Nanobody variants against a DUF7832 domain-containing protein from Methylococcaceae

Target sequence: MSYDQGYWHTDECSKQGLPEENAATHIAVYVLWCIKRNFLSDEMEQLDPEALRQVRGGQLSAAQYFENSMDWKFGEWCLNDAGNQFTLAYYDNYLADIYQYFPSIVYGKWSELDANSVTEFLDSKYLDFTQGKFRKKKPWWRFW

Starting nanobody, numbered sequentially: EVQLVESGGGLVQAGGSLRLSCVASGIDIELSPIAWYRQPPGNERDWVATILGGLTDYADSVKGRFTVSRDNAKNTLYLQMNSLEPEDTATYYCWDHDHEIWGQGTLVTVSS

Predicted complex (target, then binder):
């Protein structure tokens, strides 16, 4: 099951007059956070280990990794059990949260965003999740 | 092998202080939410505090009295307990959320 794909957003991104590669920026930021928290599945760790090493070392952007190594597709097969438990519970809320608190990453240019602010925000949400503190929101992505 | 080992429990008078340690092996505690729980005699385990990265969170009953911290070089989690009350008497456990692993526990007894 896919959580998100860059391909799902290209039409709306283009209608706003933005470059198509910006369609996946919010997904790539989430993927970066998963990499930082060691949430990738064993299968994903083995898929393109040199590219992943370069992301961790800062030589390759998560946007390039998501496009080139993950084929712009983010789904359950990408994550281990801890990653999936959180993502299944939170990802619909993530889409609402980026619109509200980080609108610049919605179709934003990767080189211009403050990814660390978003990954720190995601840490805060993960901490809340471990305490049972959040509720499933109404799926707002239907208006995206 | 993945293991968490608590230490530092003991008998302390009300109003006193105690510092617990949780030493991790086989895992990197910086990457996962690590928590302190406590189990009072005859009761269920209660959440006390959690740390993830630079973020901390505490149960209302311990806010202002307990402080959780981490030493990444020693792969060790600490719980500093101040202004202890008899109600803080419990076996204290550390827990790694992502690996779902408990320590063996360390007993804290607070006497009047």
């Amino acid at each position: 099951m896919s959580y998100d794909q860059g391909y799902w957003h290209t039409d709306e991104c283009s209608k706003q007059g933005l470059p198509e590669e910006n369609a996946a920026t919010h997904i790539a930021v989430y993927v970066l956070w998963c990499i930082k928290r060691n949430f990738l599945s064993d299968e994903m760790e083995q898929l393109d280990p040199e590219a992943l090493r370069q992301v961790r070392g800062g030589q390759l952007s998560a946007a390039q990794y998501f496009e080139n190594s993950m084929d712009w597709k983010f789904g359950e097969w990408c994550l281990n059990d801890a990653g999936n438990q959180f993502t299944l519970a939170y990802y619909d809320n993530y889409l609402a949260d980026i619109y509200q608190y980080f609108p610049s990453i919605v179709y934003g240019k990767w080189s211009e965003l403050d990814a660390n602010s978003v990954t720190e925000f995601l840490d805060s949400k993960y901490l809340d999740f471990t305490q049972g503190k959040f509720r499933k929101k109404k799926p707002w992505w239907r208006f995206w | 092998e993945v293991q968490l080992v608590e230490s530092g429990g003991g008998l302390v008078q009300a109003g006193g202080s105690l510092r617990l340690s949780c030493v991790a092996s086989g895992i990197d505690i910086e990457l996962s939410p690590i928590a302190w729980y406590r189990q009072p005699p005859g009761n269920e385990r209660d959440w006390v505090a959690t740390i993830l990265g630079g973020l901390t969170d505490y149960a209302d009953s311990v806010k202002g009295r307990f402080t959780v911290s981490r030493d990444n070089a020693k792969n060790t989690l600490y719980l500093q307990m101040n202004s202890l009350e008899p109600e803080d008497t419990a076996t204290y456990y550390c827990w790694d959320h992502d690996h779902e692993i408990w320590g063996q526990g360390t007993l804290v007894t607070v006497s009047s």

All structures and binding outcomes here were computed, and none was measured.

The first mutant was G53D+L55I, in CDR2. G53 had grazed target R37, while L55 lay against target D123 and S124. On this prediction, the pair would make binding much weaker. No reliable pose emerged. An aspartate near target D123 may have been repelled, but the two changes could not be separated.

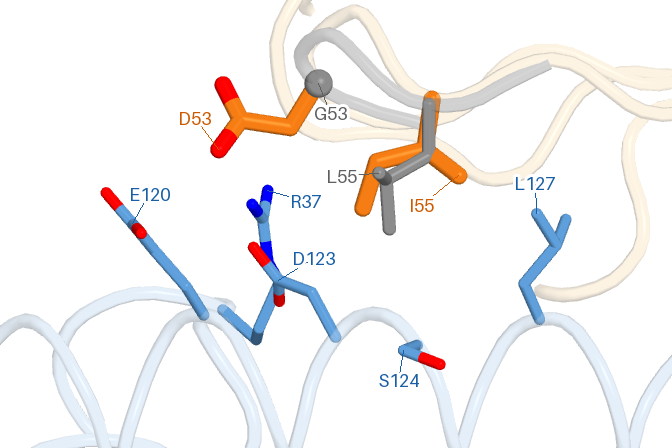
G53D+L55I overlaid on the earlier pose near target R37, D123 and S124, with old side chains gray, new ones orange and target residues blue. The close-ups each come from a single predicted structure, whose polar contacts are dashed; the text goes by what most predictions agree on, which may be fewer bonds.

L31P altered a CDR1 leucine that only brushed target K36, R37 and N38. Incorporating it was predicted to boost affinity greatly, and it became the working design. The proline settled against target R37 and N38, perhaps also stiffening the loop. Binder E30 traded its backbone hydrogen bond to target R37 for a salt bridge, while binder H97 lost its hydrogen bond to target Y126.

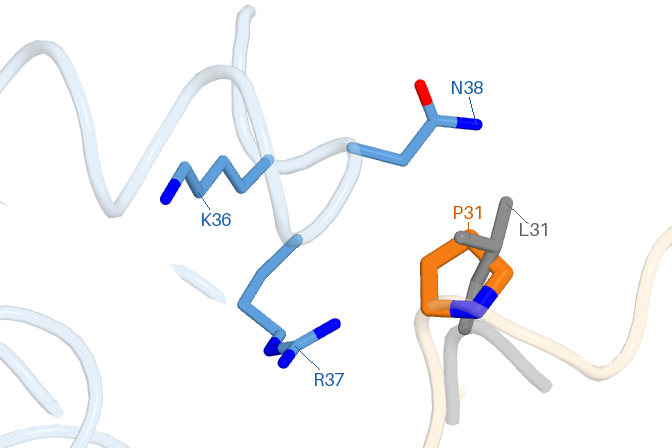
L31P beside target K36, R37 and N38.

H97S shortened a CDR3 residue that rested on target T130. With serine there, the binder likely ranked far below the working design. The complex had no dependable pose, possibly because serine was too small to cover the surface the ring had occupied.

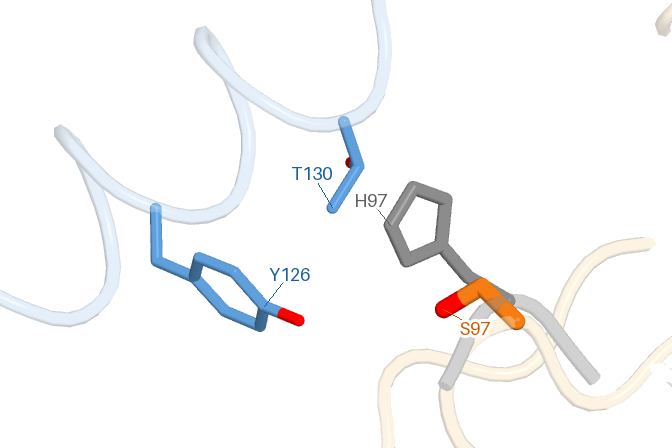
H97S with target Y126 and T130.

In P33V+D57E, the CDR1 proline had contacted target Y126 and T130, and the CDR2 aspartate had skimmed target L127, Q131 and K133. Binding-wise, this mutant was predicted to be severely impaired. It could not be placed with confidence, leaving open whether the branched valine or the longer acid was responsible.

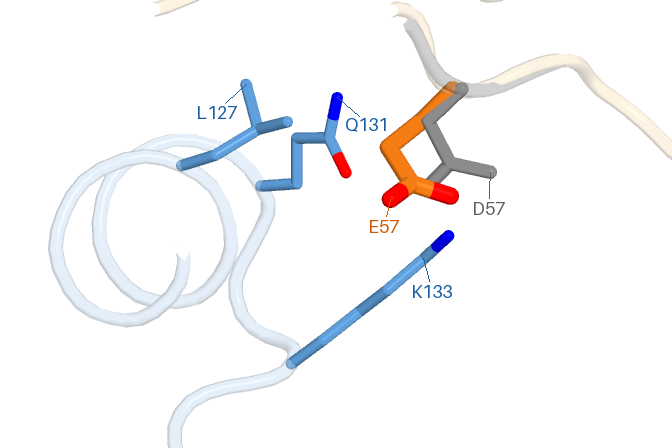
D57E overlaid on the earlier pose near target L127, Q131 and K133.

H97T again replaced the histidine lying on target T130. Computed scoring placed it far below the working design. Threonine still touched target T130, so the contacts did not explain the drop. Histidine's particular shape and polarity may have mattered.

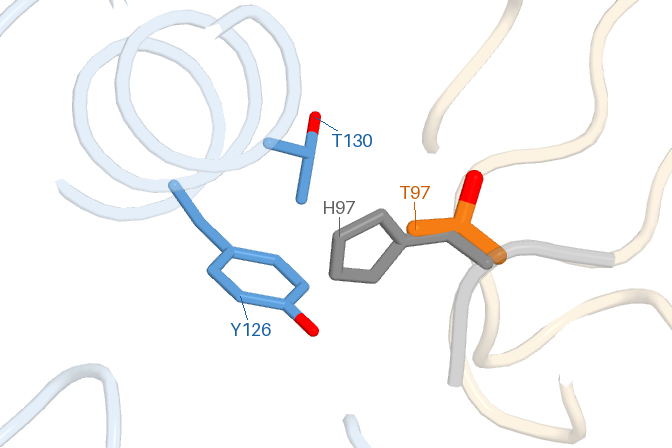
H97T with target Y126 and T130.

L55H changed the leucine against target D123 and S124. Against the working design, it was predicted to leave the nanobody a poorer binder. Histidine kept both contacts and added a hydrogen bond to the backbone of target E120. That bond apparently did not make up for losing a nonpolar side chain on this helix.

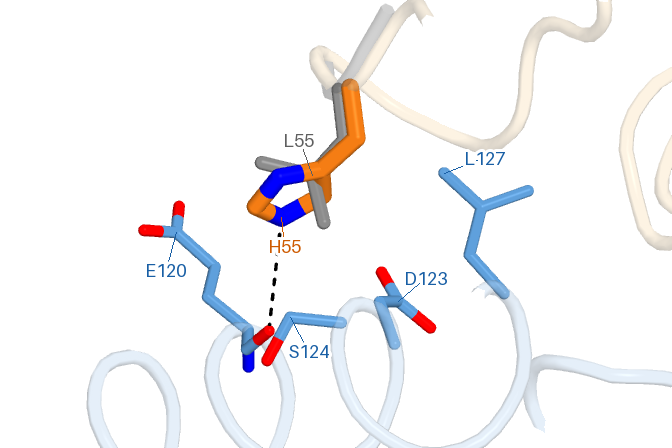
L55H with target E120, D123, S124 and L127.

L52F enlarged a CDR2 leucine nestled among target R37, D123, Y126 and L127. The prediction was that it would make binding weaker. Phenylalanine reached the same residues, but binder P33 lost contact with target T130, and binder D98 with target A82. The bulkier ring probably nudged the neighboring loops out of place.

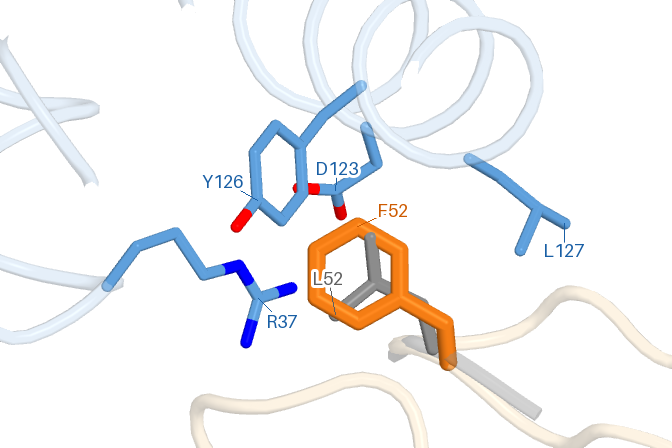
L52F among target R37, D123, Y126 and L127.

Next came P31T+P33A+D98V. P31 had touched target R37 and N38, and P33 target Y126 and T130. D98, in CDR3, had sat against target A82 and hydrogen-bonded to target Y126. Incorporating all three was expected to reduce affinity. T31 hydrogen-bonded to target N38, A33 kept only target Y126, and V98 met target F39 and A82. Losing the D98 hydrogen bond and binder E30's salt bridge may have contributed, though no change was isolated.

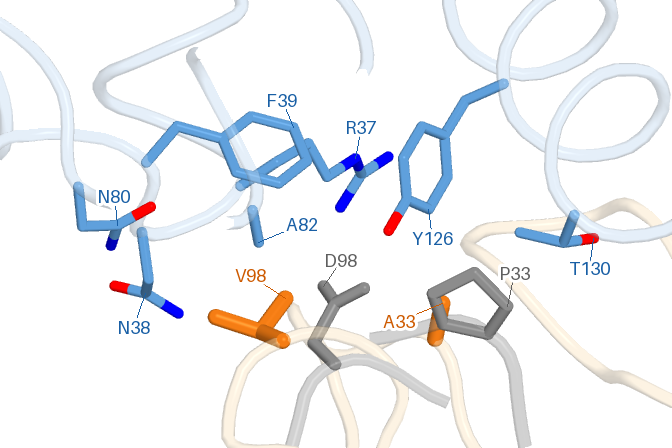
D98V and P33A with target residues including F39, A82, Y126 and T130.

T50L+G53I+D57P fell entirely in CDR2. T50 had leaned on target L127, G53 had grazed target R37 and D123, and D57 had skimmed target L127, Q131 and K133. With these changes, the binder likely ranked far beneath the working design. No trustworthy pose was found. Added bulk or a proline-distorted backbone could each have been the cause.

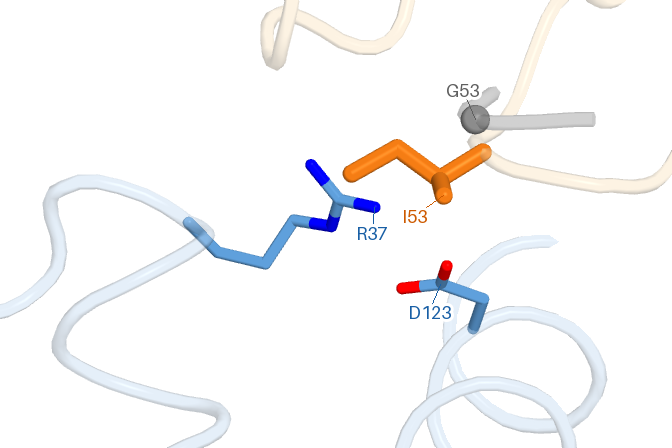
G53I overlaid on the earlier pose near target R37 and D123.

H99R+E100K changed two CDR3 residues with no lasting target contact. In predicted binding, the mutant was improved, and it became the working design. Neither new side chain held a contact either. Extra positive charge may have suited a target that is acidic overall, or the loop may have shifted subtly.

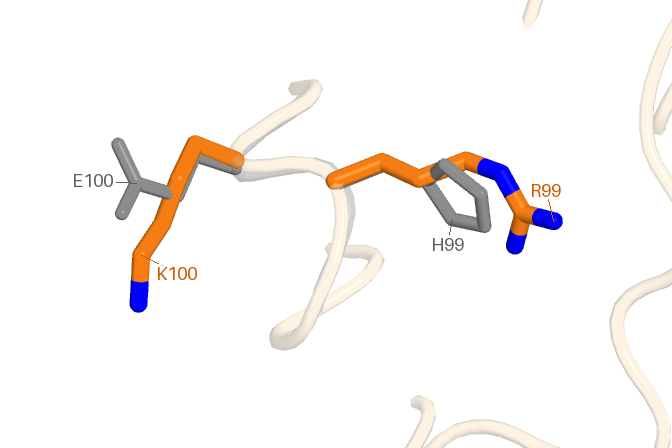
H99R+E100K, with no target residue close enough to draw.

E30K+D98T replaced the glutamate salt-bridged to target R37 and the aspartate that contacted target A82 and hydrogen-bonded to target Y126. Computed scoring put the pair far below the working design. The pose was unreliable. A lysine facing target R37 would plausibly be repelled, although this mutant alone could not establish that.

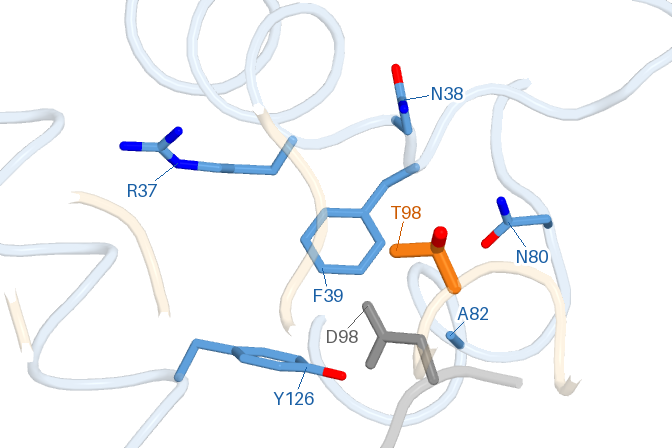
D98T with target R37, N38, F39, N80, A82 and Y126.

In P33A+G53A+G54S, P33 had lain against target Y126 and T130, G53 had brushed target R37, and G54 had no stable partner. Relative to the working design, the three were predicted to give a better binder, and they were carried forward. A33 and A53 touched the target only lightly, and S54 still had no partner. Binder H97 regained its hydrogen bond to target Y126, while binder E30 and L52 lost their interactions with target R37. Small side chains may have let the loops reseat, but the credit could not be divided.

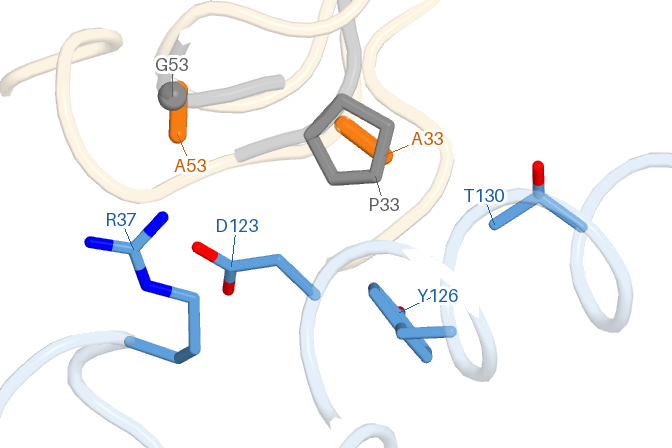
P33A and G53A with target R37, D123, Y126 and T130.

P31Y+L52F+L55I changed the proline against target R37 and N38, and both leucines along target D123 and L127. On this prediction, the set would make binding far weaker. Y31 kept only target N38, and I55 preserved the leucine's contacts. F52 left target L127 and reached target W33, R37 and F39, while binder H97 lost its hydrogen bond. Crowding by the aromatic rings was plausible, in line with L52F alone.

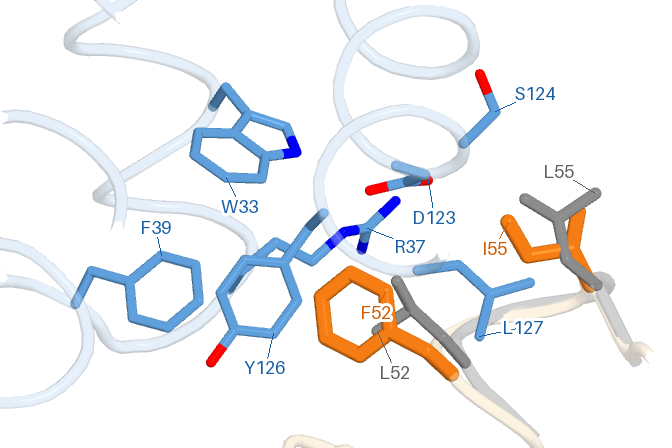
L52F and L55I with target residues including W33, R37, F39, D123 and L127.

In L55K+T56W, L55 had covered target D123, S124 and L127, whereas T56 had no persistent contact. Incorporating the pair was predicted to reduce affinity. K55 lay against target E120, D123 and S124 without forming a salt bridge, and gave up target L127, which W56 only grazed. As with L55H, a polar replacement seemed to suit this spot less well than leucine.

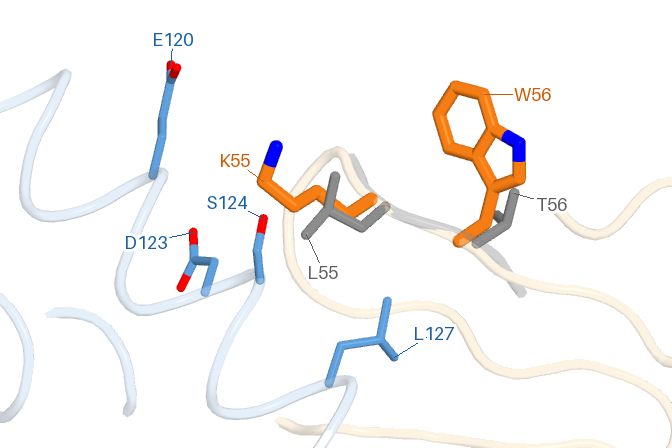
L55K+T56W with target E120, D123, S124 and L127.

A33Q+H97L replaced an alanine lightly touching target Y126 and T130, and the histidine that hydrogen-bonded to the former and rested on the latter. With both changes, the binder likely ranked far below the working design. No credible pose resulted. Leucine could not supply the hydrogen bond, and glutamine may have crowded the same patch.

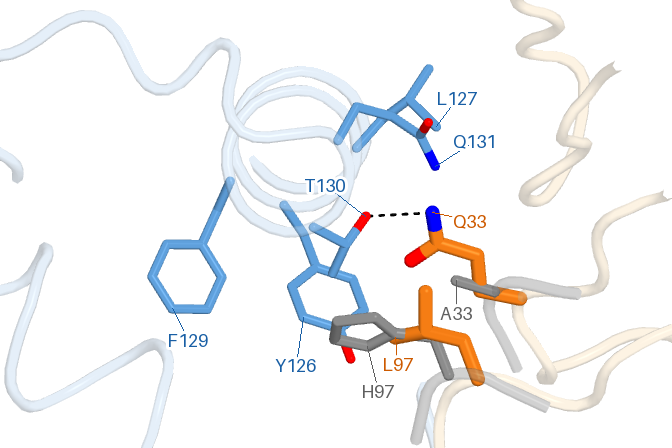
A33Q+H97L with target Y126, L127, F129, T130 and Q131.

P31L+H97Y restored the starting leucine in place of the proline against target R37 and N38, and exchanged the histidine at target Y126 and T130. Binding-wise, the mutant was modelled as heavily impaired. L31 made a backbone hydrogen bond to target R37, and Y97 kept target T130 but lost the bond to target Y126. Binder L52 regained target R37, and binder K100 hydrogen-bonded to target Q85. Both changes probably hurt, given the earlier results at these positions.

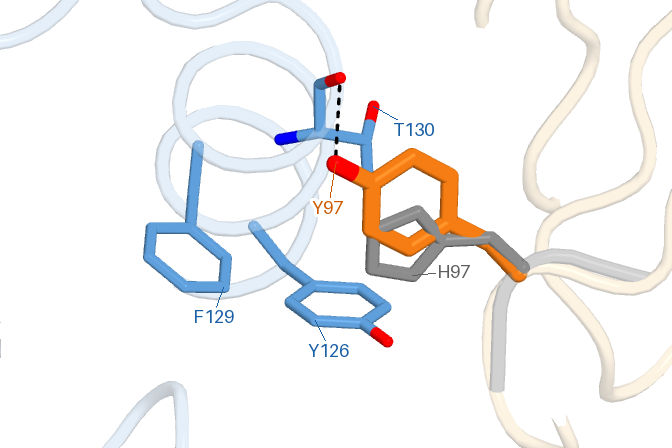
H97Y with target Y126, F129 and T130.

D98T, now alone, replaced the aspartate that touched target A82 and hydrogen-bonded to target Y126. Computed scoring placed it about level with the working design, and it was not kept. Threonine merely brushed target R37, N38, F39 and A82. Binder H97 also lost its bond to target Y126, while binder K100 gained one to target Q85, perhaps compensating. This pointed to E30K as the likelier problem in E30K+D98T, although the background had since changed.

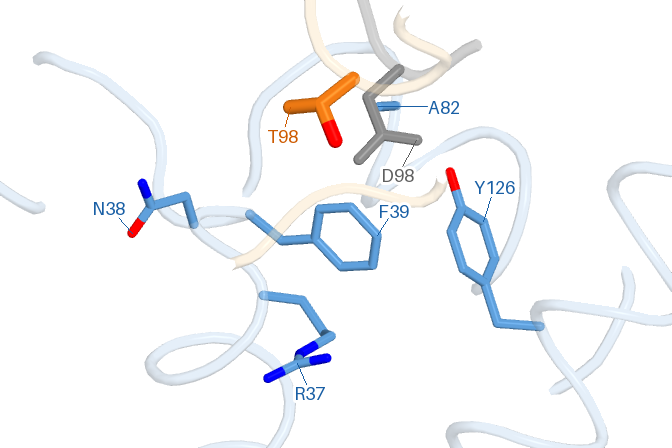
D98T with target R37, N38, F39, A82 and Y126.

The best design carried L31P+P33A+G53A+G54S+H99R+E100K. It had a confidently modelled interface and was predicted to bind far better than the starting nanobody.

Final sequence: EVQLVESGGGLVQAGGSLRLSCVASGIDIEPSAIAWYRQPPGNERDWVATILASLTDYADSVKGRFTVSRDNAKNTLYLQMNSLEPEDTATYYCWDHDRKIWGQGTLVTVSS

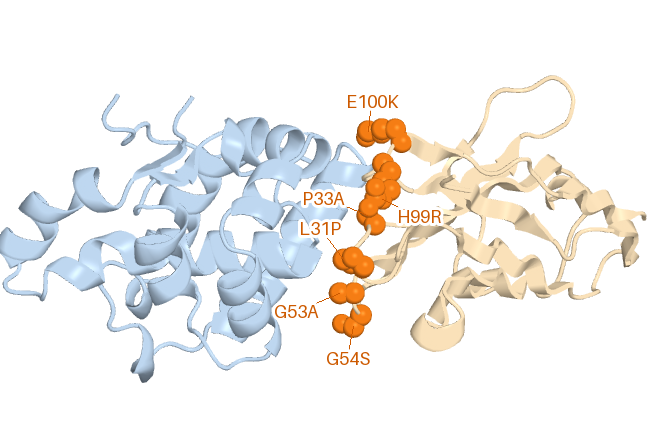
The final complex, with the target pale blue, the binder pale orange and side chains differing from the start as orange spheres.

Overall, the predictions favored a binder covering the target helix from D123 to Q131. Binder L52 and L55 supplied nonpolar contact around target D123 and L127, and leucine fared better than phenylalanine at 52 or histidine at 55. Binder T50 met target L127, framework W47 met target Q131, and D57 bonded to target Q131 and K133, though none of these three was tested alone. Histidine at binder 97, against target Y126 and T130, looked essential, since every mutant replacing it fell sharply. Proline at binder 31, against target R37 and N38, was the one single change that helped. Binder 98 accepted aspartate or threonine.

As groups, small residues at binder 33, 53 and 54 and basic ones at 99 and 100 were also favored. The predictions argued against larger side chains at binder 33 and 53 and lysine at 30, though only from combined changes. They also argued against trading a snug fit for an extra hydrogen bond.